The target is a putative pterin-4-alpha-carbinolamine dehydratase from an unclassified Limnohabitans.

Target sequence: MSNDLLSTDQVEDCLKNLHQWTCNFSDLYISKVWRFESYQTAIAMLVKVSELADRQNHHPEITSSYTQVRIKLWTHDAQGLTRKDFELAKAIDQLVEQEFLPTK

Starting nanobody, numbered sequentially along the chain: QVQLVESGGGLVQAGGSLRLSCAASGATFSLNAWTWFRQAPGKEREFVAAVNWDESSTTYLPSVKGRFTISRDNAKNTVYLQMSSLKPEDTAVYYCGGARTNVDPDDFLILYWGQGTQVTVSS

Predicted starting complex, target first:
């Protein structure tokens, strides 16, 4: 079942609970870019993100360029942003923090 | 902290023009983009226009493209929205937003909002 589209105010509130995600307000998607120490680390991160996406049944657009990974999230059926986008974004942030970044 | 103050709103006949201003004060060095949003009564706030610091990236709501122009005056820490060919559906409170971009210059995290300025377009 599709989630309701989030308002601009709701998107802003959700963004404040994430780390360094930004929103394209014209095309209605959120995105974030990571740069890793090696190509193999970037690919390993991408593989782990794909597992999260399957578990949540919600799949991002992923762009991989050498050590850089860009992830864009939106809900196609809603033609914009829903809570599913922010749930996955939060899970991705947690994954990277726990498995791909050393001690804080 | 950054404070944003909009001005230039008012009542205008359809087909007319207005120029909105948004003056920024405070520690604006944390911002690299400026936005305009609007909110009509009973509707959600919607994106209107944005410009980044280097002015090479501007984005417009499709229904205002060609009628509205966003611009900056770096010396005055001011962003403008020149509105022309105004229509009754442009009636709204217009909000200036101070933002940061990430890697994509069209993607924003909006950090500060102004109080808004009313624009009313009569038929």
């Amino acid at each position: 079942m599709s989630n309701d589209l989030l308002s601009t105010d709701q998107v802003e509130d959700c963004l404040k609970n994430l780390h360094q995600w930004t929103c394209n307000f014209s095309d209605l998607y959120i995105s974030k870019v990571w740069r890793f120490e090696s190509y193999q680390t970037a690919i390993a991160m991408l593989v782990k993100v794909s597992e999260l996406a399957d578990r949540q049944n919600h799949h991002p657009e992923i762009t991989s360029s050498y050590t850089q990974v860009r992830i864009k999230l939106w809900t196609h059926d809603a033609q914009g942003l829903t809570r599913k986008d922010f749930e996955l974004a939060k899970a991705i942030d947690q994954l990277v923090e726990q498995e791909f970044l050393p001690t804080k | 902290q950054v404070q944003l103050v909009e001005s230039g709103g008012g009542l205008v006949q359809a087909g007319g023009s207005l120029r909105l201003s948004c003056a920024a004060s405070g520690a604006t060095f944390s911002l690299n983009a400026w936005t305009w949003f609007r909110q009509a009564p009973g509707k959600e706030r919607e994106f209107v226009a944005a410009v980044n610091w280097d002015e090479s990236s501007t984005t417009y709501l499709p229904s205002v493209k060609g009628r509205f122009t966003i611009s900056r005056d770096n010396a005055k820490n001011t962003v403008y929205l020149q509105m022309s060919s105004l229509k009754p559906e442009d009636t709204a409170v217009y909000y200036c937003g101070g933002a940061r971009t990430n890697v994509d210059p069209d993607d924003f995290l909006i950090l500060y909002w102004g109080q808004g300025t009313q624009v009313t377009v009569s038929s």

All structures and effects on binding described here are computed predictions, not measurements.

What happens when the binder's CDR3 takes V to N at position 103, D to W at position 107 and I to V at position 110? V103 rests against the target's V33, and I110 against its E12 and F25. D107 lies on target T22, C23 and Y29, hydrogen-bonds to N24, Y29 and S31, and forms a salt bridge with R70. Predicted affinity falls sharply, and the model cannot place the binder reliably. A bulky indole probably suits that polar site poorly, though any of the three substitutions could contribute.

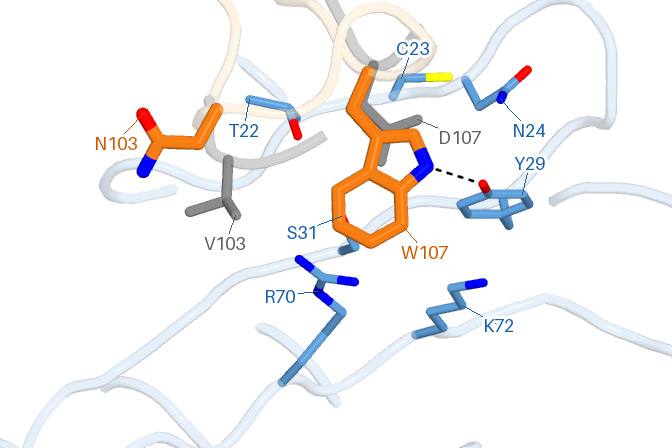
D to W at position 107 and V to N at position 103 near target N24, Y29, S31 and R70, with old side chains gray, new ones orange and target residues blue. In every panel, a dashed line is a polar contact in that particular model; a bond that most other predictions lack is treated as absent in the text.

How does the starting design take D to F at position 106 with I to K at position 110? D106 only grazes the target's C23 and N24, while I110 sits against E12 and F25. The model rates this variant less likely to bind and finds no dependable pose. Lysine might seem a partner for E12, but it may be a poor substitute for a branched hydrocarbon beside the F25 ring.

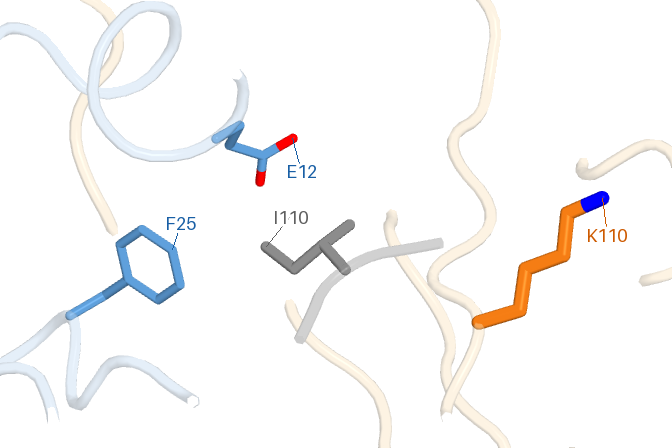
I to K at position 110, laid onto the earlier pose, with target E12 and F25.

What about D to R at position 107 and F to S at position 108? D107 pairs with the target's R70, and F108 lies against target F25 while its backbone hydrogen-bonds to that of C23. Predicted affinity drops steeply, leaving the pose uncertain. Arginine would bring a positive charge toward R70 and serine would remove an aromatic contact, so either could be responsible.

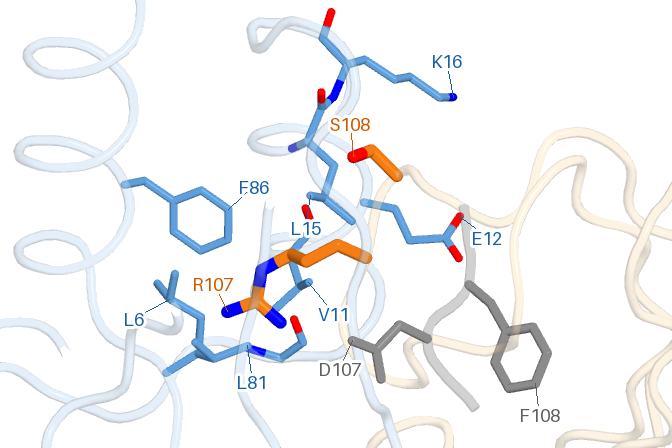
D to R at position 107 and F to S at position 108, laid onto the earlier pose, with target residues including E12, L15 and K16.

What comes of N to T at position 102, D to E at position 107 and I to T at position 110? N102 brushes the target's Q20 and T22, D107 bonds to its polar strand residues, and I110 touches its E12 and F25. Predicted affinity falls, and no trustworthy pose emerges. Glutamate preserves the charge, so the smaller, more polar threonine at 110 is a plausible culprit, although this step cannot separate the three.

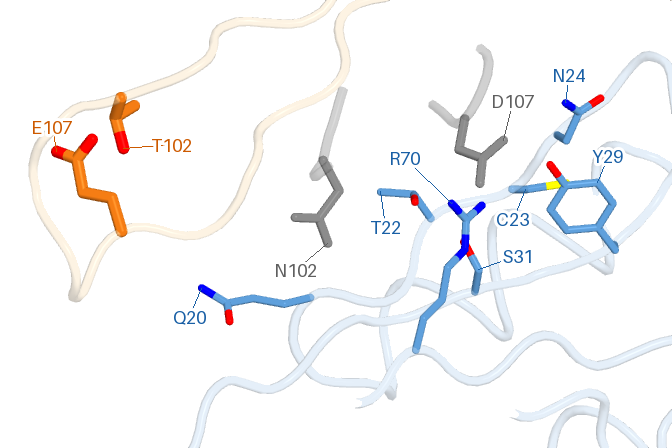
D to E at position 107 and N to T at position 102, laid onto the earlier pose, with target Q20, T22, Y29, S31 and R70.

How do D to N at position 106 and D to F at position 107 fare together? The first aspartate hardly meets the target, whereas the second bonds to its N24, Y29, S31 and R70. By the model, binding becomes less likely, with no settled pose. Phenylalanine can supply neither side-chain hydrogen bonds nor a salt bridge, which may explain the loss.

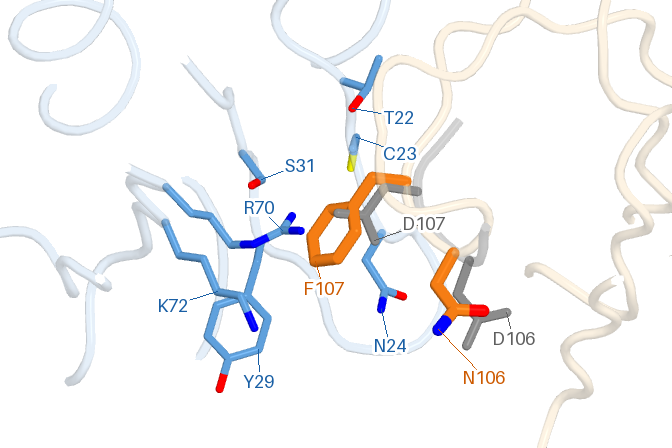
D to F at position 107 and D to N at position 106, with target N24, Y29, S31 and R70.

What follows from V to Y at position 103, D to H at position 107 and I to V at position 110? The original residues touch, respectively, the target's V33, its polar patch around Y29 and R70, and its E12 and F25. Predicted affinity declines, and the binder's placement is unreliable. Histidine can hydrogen-bond but offers R70 no negative charge, and the other two substitutions may add to the cost.

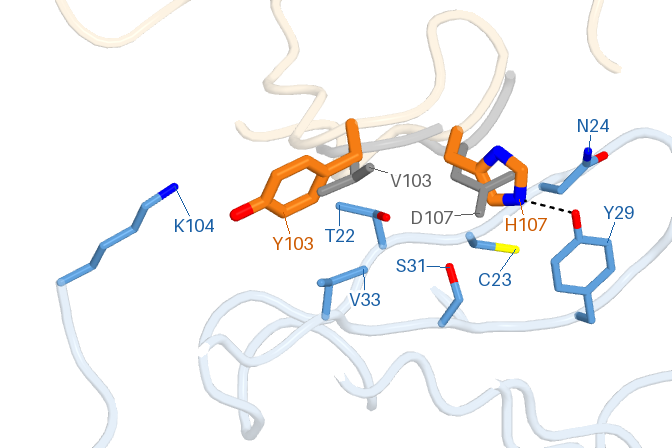
D to H at position 107 and V to Y at position 103, with target N24, Y29, S31 and V33.

What is the effect of V to G at position 103, D to F at position 106 and L to V at position 109? V103 contacts the target's V33, D106 skims its C23 and N24, and L109 leans on its L15. Predicted affinity rises, making this the best design so far. G103 has no lasting contact, F106 just reaches target C23, N24 and F25, and V109 grazes T22. The binder's D104 and D107 also stop packing on R70 and T22, respectively. These contacts do not explain the gain; glycine may let the loop settle more comfortably.

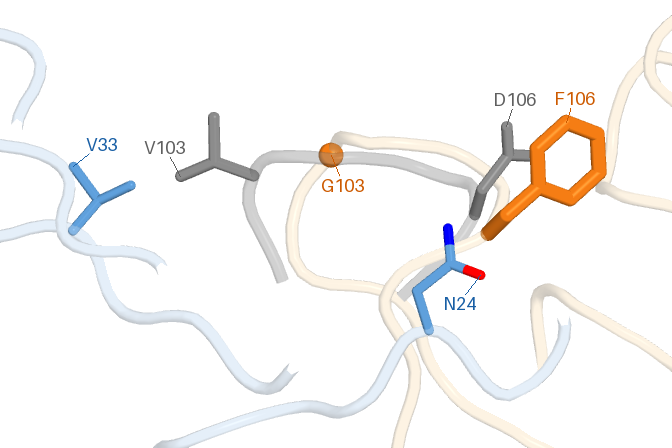
D to F at position 106 and V to G at position 103, with target N24 and V33.

How does that design respond to N to T at position 102, V to I at position 109 and I to S at position 110? N102 now hydrogen-bonds to the backbone of the target's Q20 and lies on T22, V109 grazes T22, and I110 rests on F25. The variant is far less likely to bind, by the model, and has no clear pose. Serine would leave little to cover F25, and threonine might miss the bond to Q20.

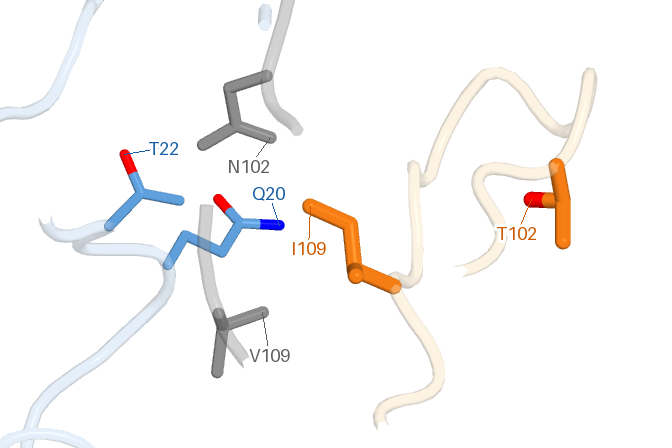
N to T at position 102 and V to I at position 109, laid onto the earlier pose, with target Q20 and T22.

What do D to N at position 107 and F to E at position 108 do? D107 hydrogen-bonds to the target's N24, Y29 and S31, and F108 meets its C23 backbone and F25 ring. There is a large fall in predicted affinity, and the pose becomes uncertain. The pair takes an acid from a polar site and puts one beside a hydrophobic ring, and both moves could be costly.

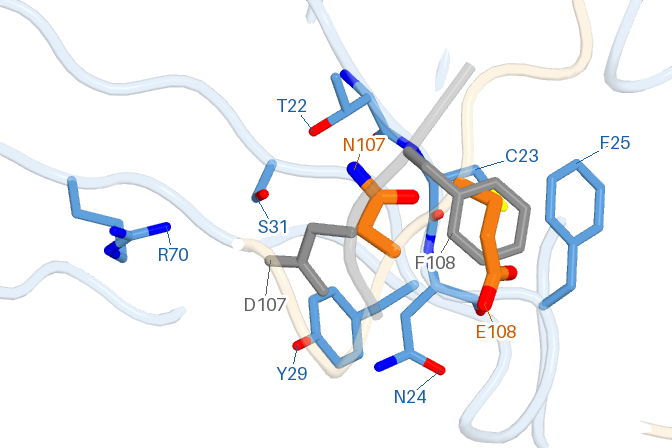
D to N at position 107 and F to E at position 108, laid onto the earlier pose, with target C23, N24, F25, Y29 and S31.

What happens with W to F at position 34, in CDR1, and F to L at position 106? W34 has no consistent contact with the target, and F106 only skims its C23, N24 and F25. Predicted affinity climbs sharply, and both substitutions are carried forward. F34 still makes no steady contact and L106 only brushes C23 and N24, so the interface offers no explanation. The smaller side chains may help the binder support its own CDR3.

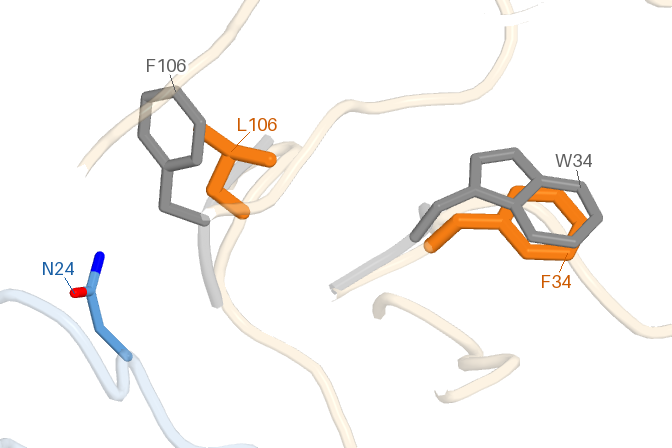
F to L at position 106 and W to F at position 34, with target N24.

What does I to V at position 110 do alone? The isoleucine rests on the target's F25. Predicted affinity falls a long way. Valine loses that contact and only grazes E12; elsewhere, the binder's V109 settles onto target T22 and its D104 loses a salt bridge to R70. One methylene group apparently matters for reaching F25, which could also account for part of the earlier losses involving valine here.

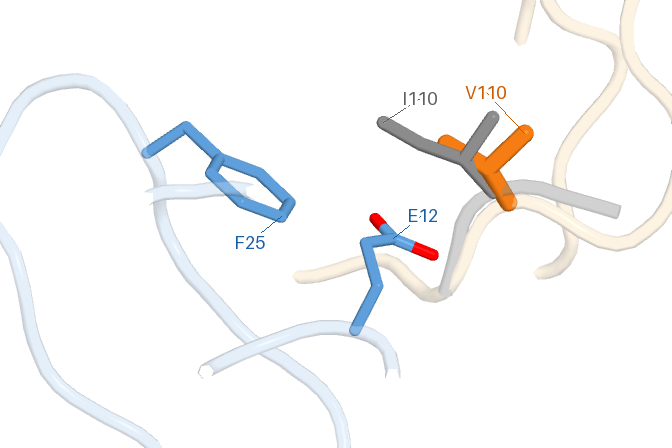
I to V at position 110, with target E12 and F25.

How about N to S at position 52, in CDR2, with N to L at position 102 and D to E at position 107? N52 makes no steady contact, N102 bonds to the target's Q20 backbone, and D107 bonds to its N24, Y29 and S31. The model finds binding more likely, and this becomes the best design so far. S52 remains uninvolved, while L102 trades the hydrogen bond for packing on Q20 and T22. E107 keeps the bonds to Y29 and S31 and forms a salt bridge with R70, as the binder's D104 gives up its own. Glutamate's reach and leucine's surface may both help, but neither is tested alone.

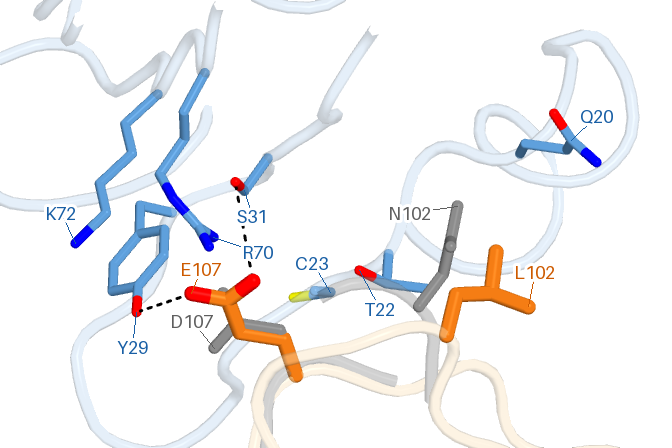
D to E at position 107 and N to L at position 102, with target Q20, T22, Y29, S31 and R70.

What results from L to N at position 102 together with I to Y at position 110? L102 covers the target's Q20 and T22, and I110 its F25. Predicted affinity plunges, with no reliable pose. Since earlier designs accommodate N102, suspicion falls mainly on tyrosine, which may be too large for the space beside F25.

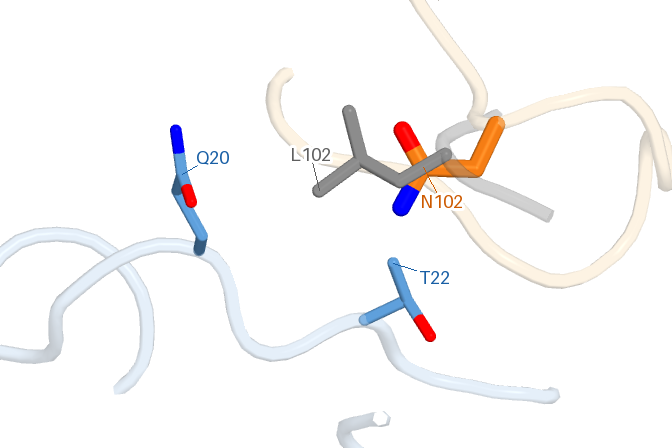
L to N at position 102, with target Q20 and T22.

And T to A at position 101 by itself? This CDR3 threonine has no steady contact with the target. Predicted affinity rises, and the alanine is kept. It makes no steady contact either, but the binder's V109 now packs on target L15. The benefit is probably indirect, through a shift in how the loop sits.

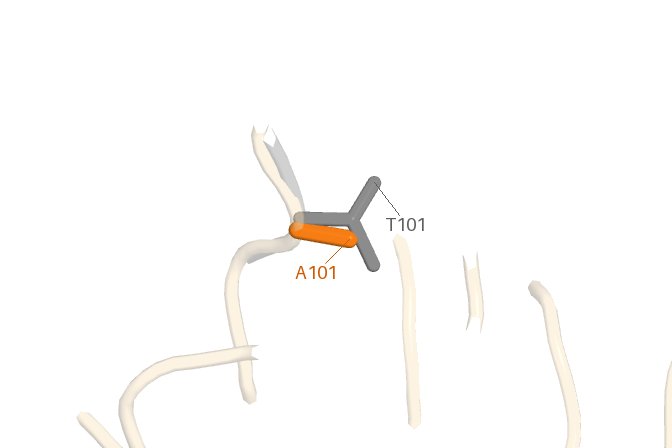
T to A at position 101, with no target residue close enough to be drawn.

What comes of L to V at position 102, D to F at position 104 and I to V at position 110? L102 lies on the target's Q20 and T22, D104 grazes its R70, and I110 meets its F25. Binding becomes much less likely, by the model. V102 reaches only T22, F104 finds no lasting partner, and V110 again merely brushes E12. The binder's E107 gains packing on N24, but its T59 loses a hydrogen bond to S26 and its V109 leaves T22. Valine at 110 is costly on its own and may explain much of this.

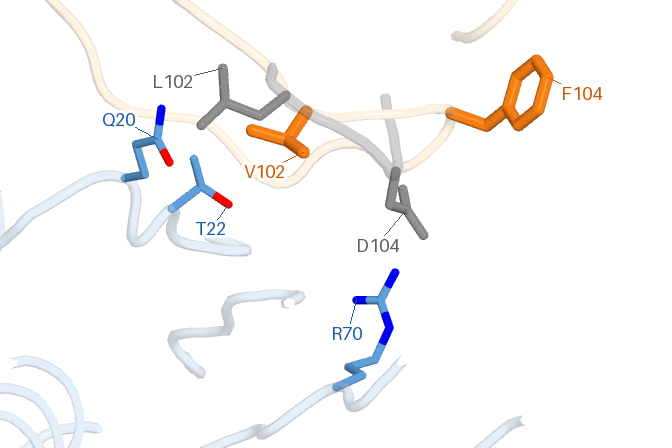
L to V at position 102 and D to F at position 104, with target Q20, T22 and R70.

What happens with only E to Q at position 107? The glutamate lies on the target's Y29, hydrogen-bonds to Y29 and S31, and pairs with R70. Predicted affinity falls heavily. Glutamine keeps both hydrogen bonds and even adds packing on C23 and N24, but the salt bridge is gone. With the shape nearly unchanged, negative charge appears to be what counts, consistent with the losses in every other variant lacking an acid here.

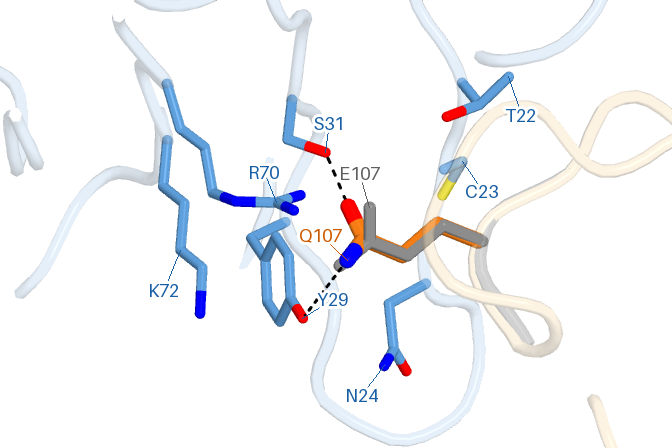
E to Q at position 107, with target C23, N24, Y29, S31 and R70.

How do L to K at position 106, F to W at position 108 and I to P at position 110 fare? L106 skims the target's C23 and N24, F108 bonds to the C23 backbone, and both F108 and I110 press on F25. The model makes binding far less likely and gives no dependable pose. Both CDR3 partners of F25 change at once, and proline may also distort the loop, so the cause cannot be pinned down.

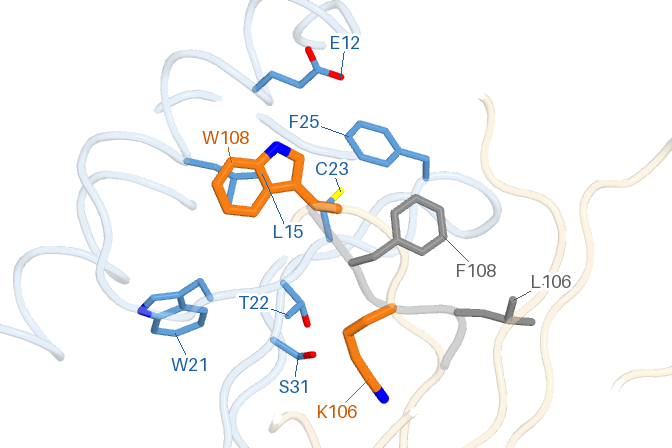
F to W at position 108 and L to K at position 106, with target L15, C23 and F25.

What about A to P at position 101, E to D at position 107 and I to P at position 110? A101 has no steady contact, E107 engages the target's Y29, S31 and R70, and I110 rests on its F25. Predicted affinity drops greatly, and the pose is uncertain. Aspartate serves in earlier designs, so the two prolines, which restrict the backbone and replace the isoleucine, are the likelier cause.

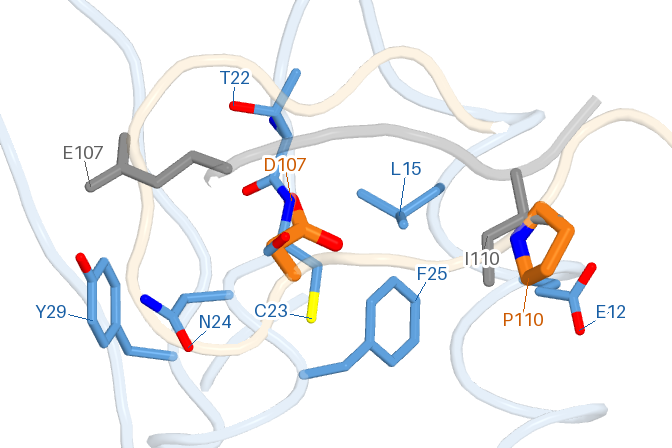
E to D at position 107 and I to P at position 110, laid onto the earlier pose, with target E12, N24, F25 and Y29.

What does T to N at position 59, in CDR2, do? The threonine both touches and hydrogen-bonds to the target's S26. Predicted affinity stays about level, and T59 is retained. Asparagine keeps the packing without the hydrogen bond, suggesting that this bond contributes little.

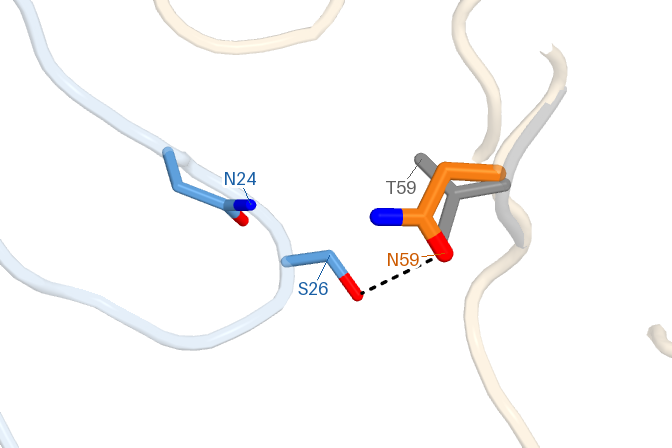
T to N at position 59, with target N24 and S26.

Which design is best overall? It is the one carrying F34, S52, A101, L102, G103, L106, E107 and V109, with a confidently modelled interface and far higher predicted affinity than the start.

Final sequence: QVQLVESGGGLVQAGGSLRLSCAASGATFSLNAFTWFRQAPGKEREFVAAVSWDESSTTYLPSVKGRFTISRDNAKNTVYLQMSSLKPEDTAVYYCGGARALGDPLEFVILYWGQGTQVTVSS

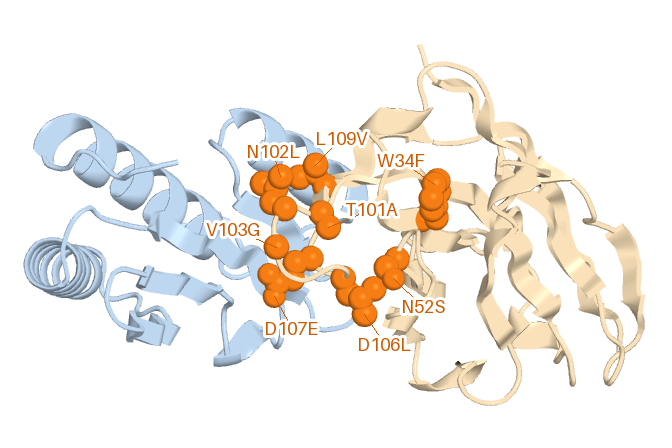
The final complex, with the target pale blue, the binder pale orange and side chains that differ from the start as orange spheres.

What does this target want from a binder? The predictions favor an acid at binder position 107, with glutamate reaching the target's Y29, S31 and R70, and isoleucine at 110 against its F25. Single substitutions support both choices. They also favor keeping F108, which packs on F25 and pairs its backbone with C23, although it is never changed alone. The binder's L102 on target Q20 and T22, and its V109 on L15 and T22, extend the packing. In the untested framework, F37 and F47 also meet F25, R45 hydrogen-bonds to T8 through the backbone, and W113 bonds to E12.

Smaller residues at binder positions 34, 101 and 103 accompany predicted gains without steady target contact, though only A101 is isolated. The predictions argue against a neutral or positive residue at 107, against even a slight trimming of I110 and, less directly, against polar, bulky or proline replacements for it.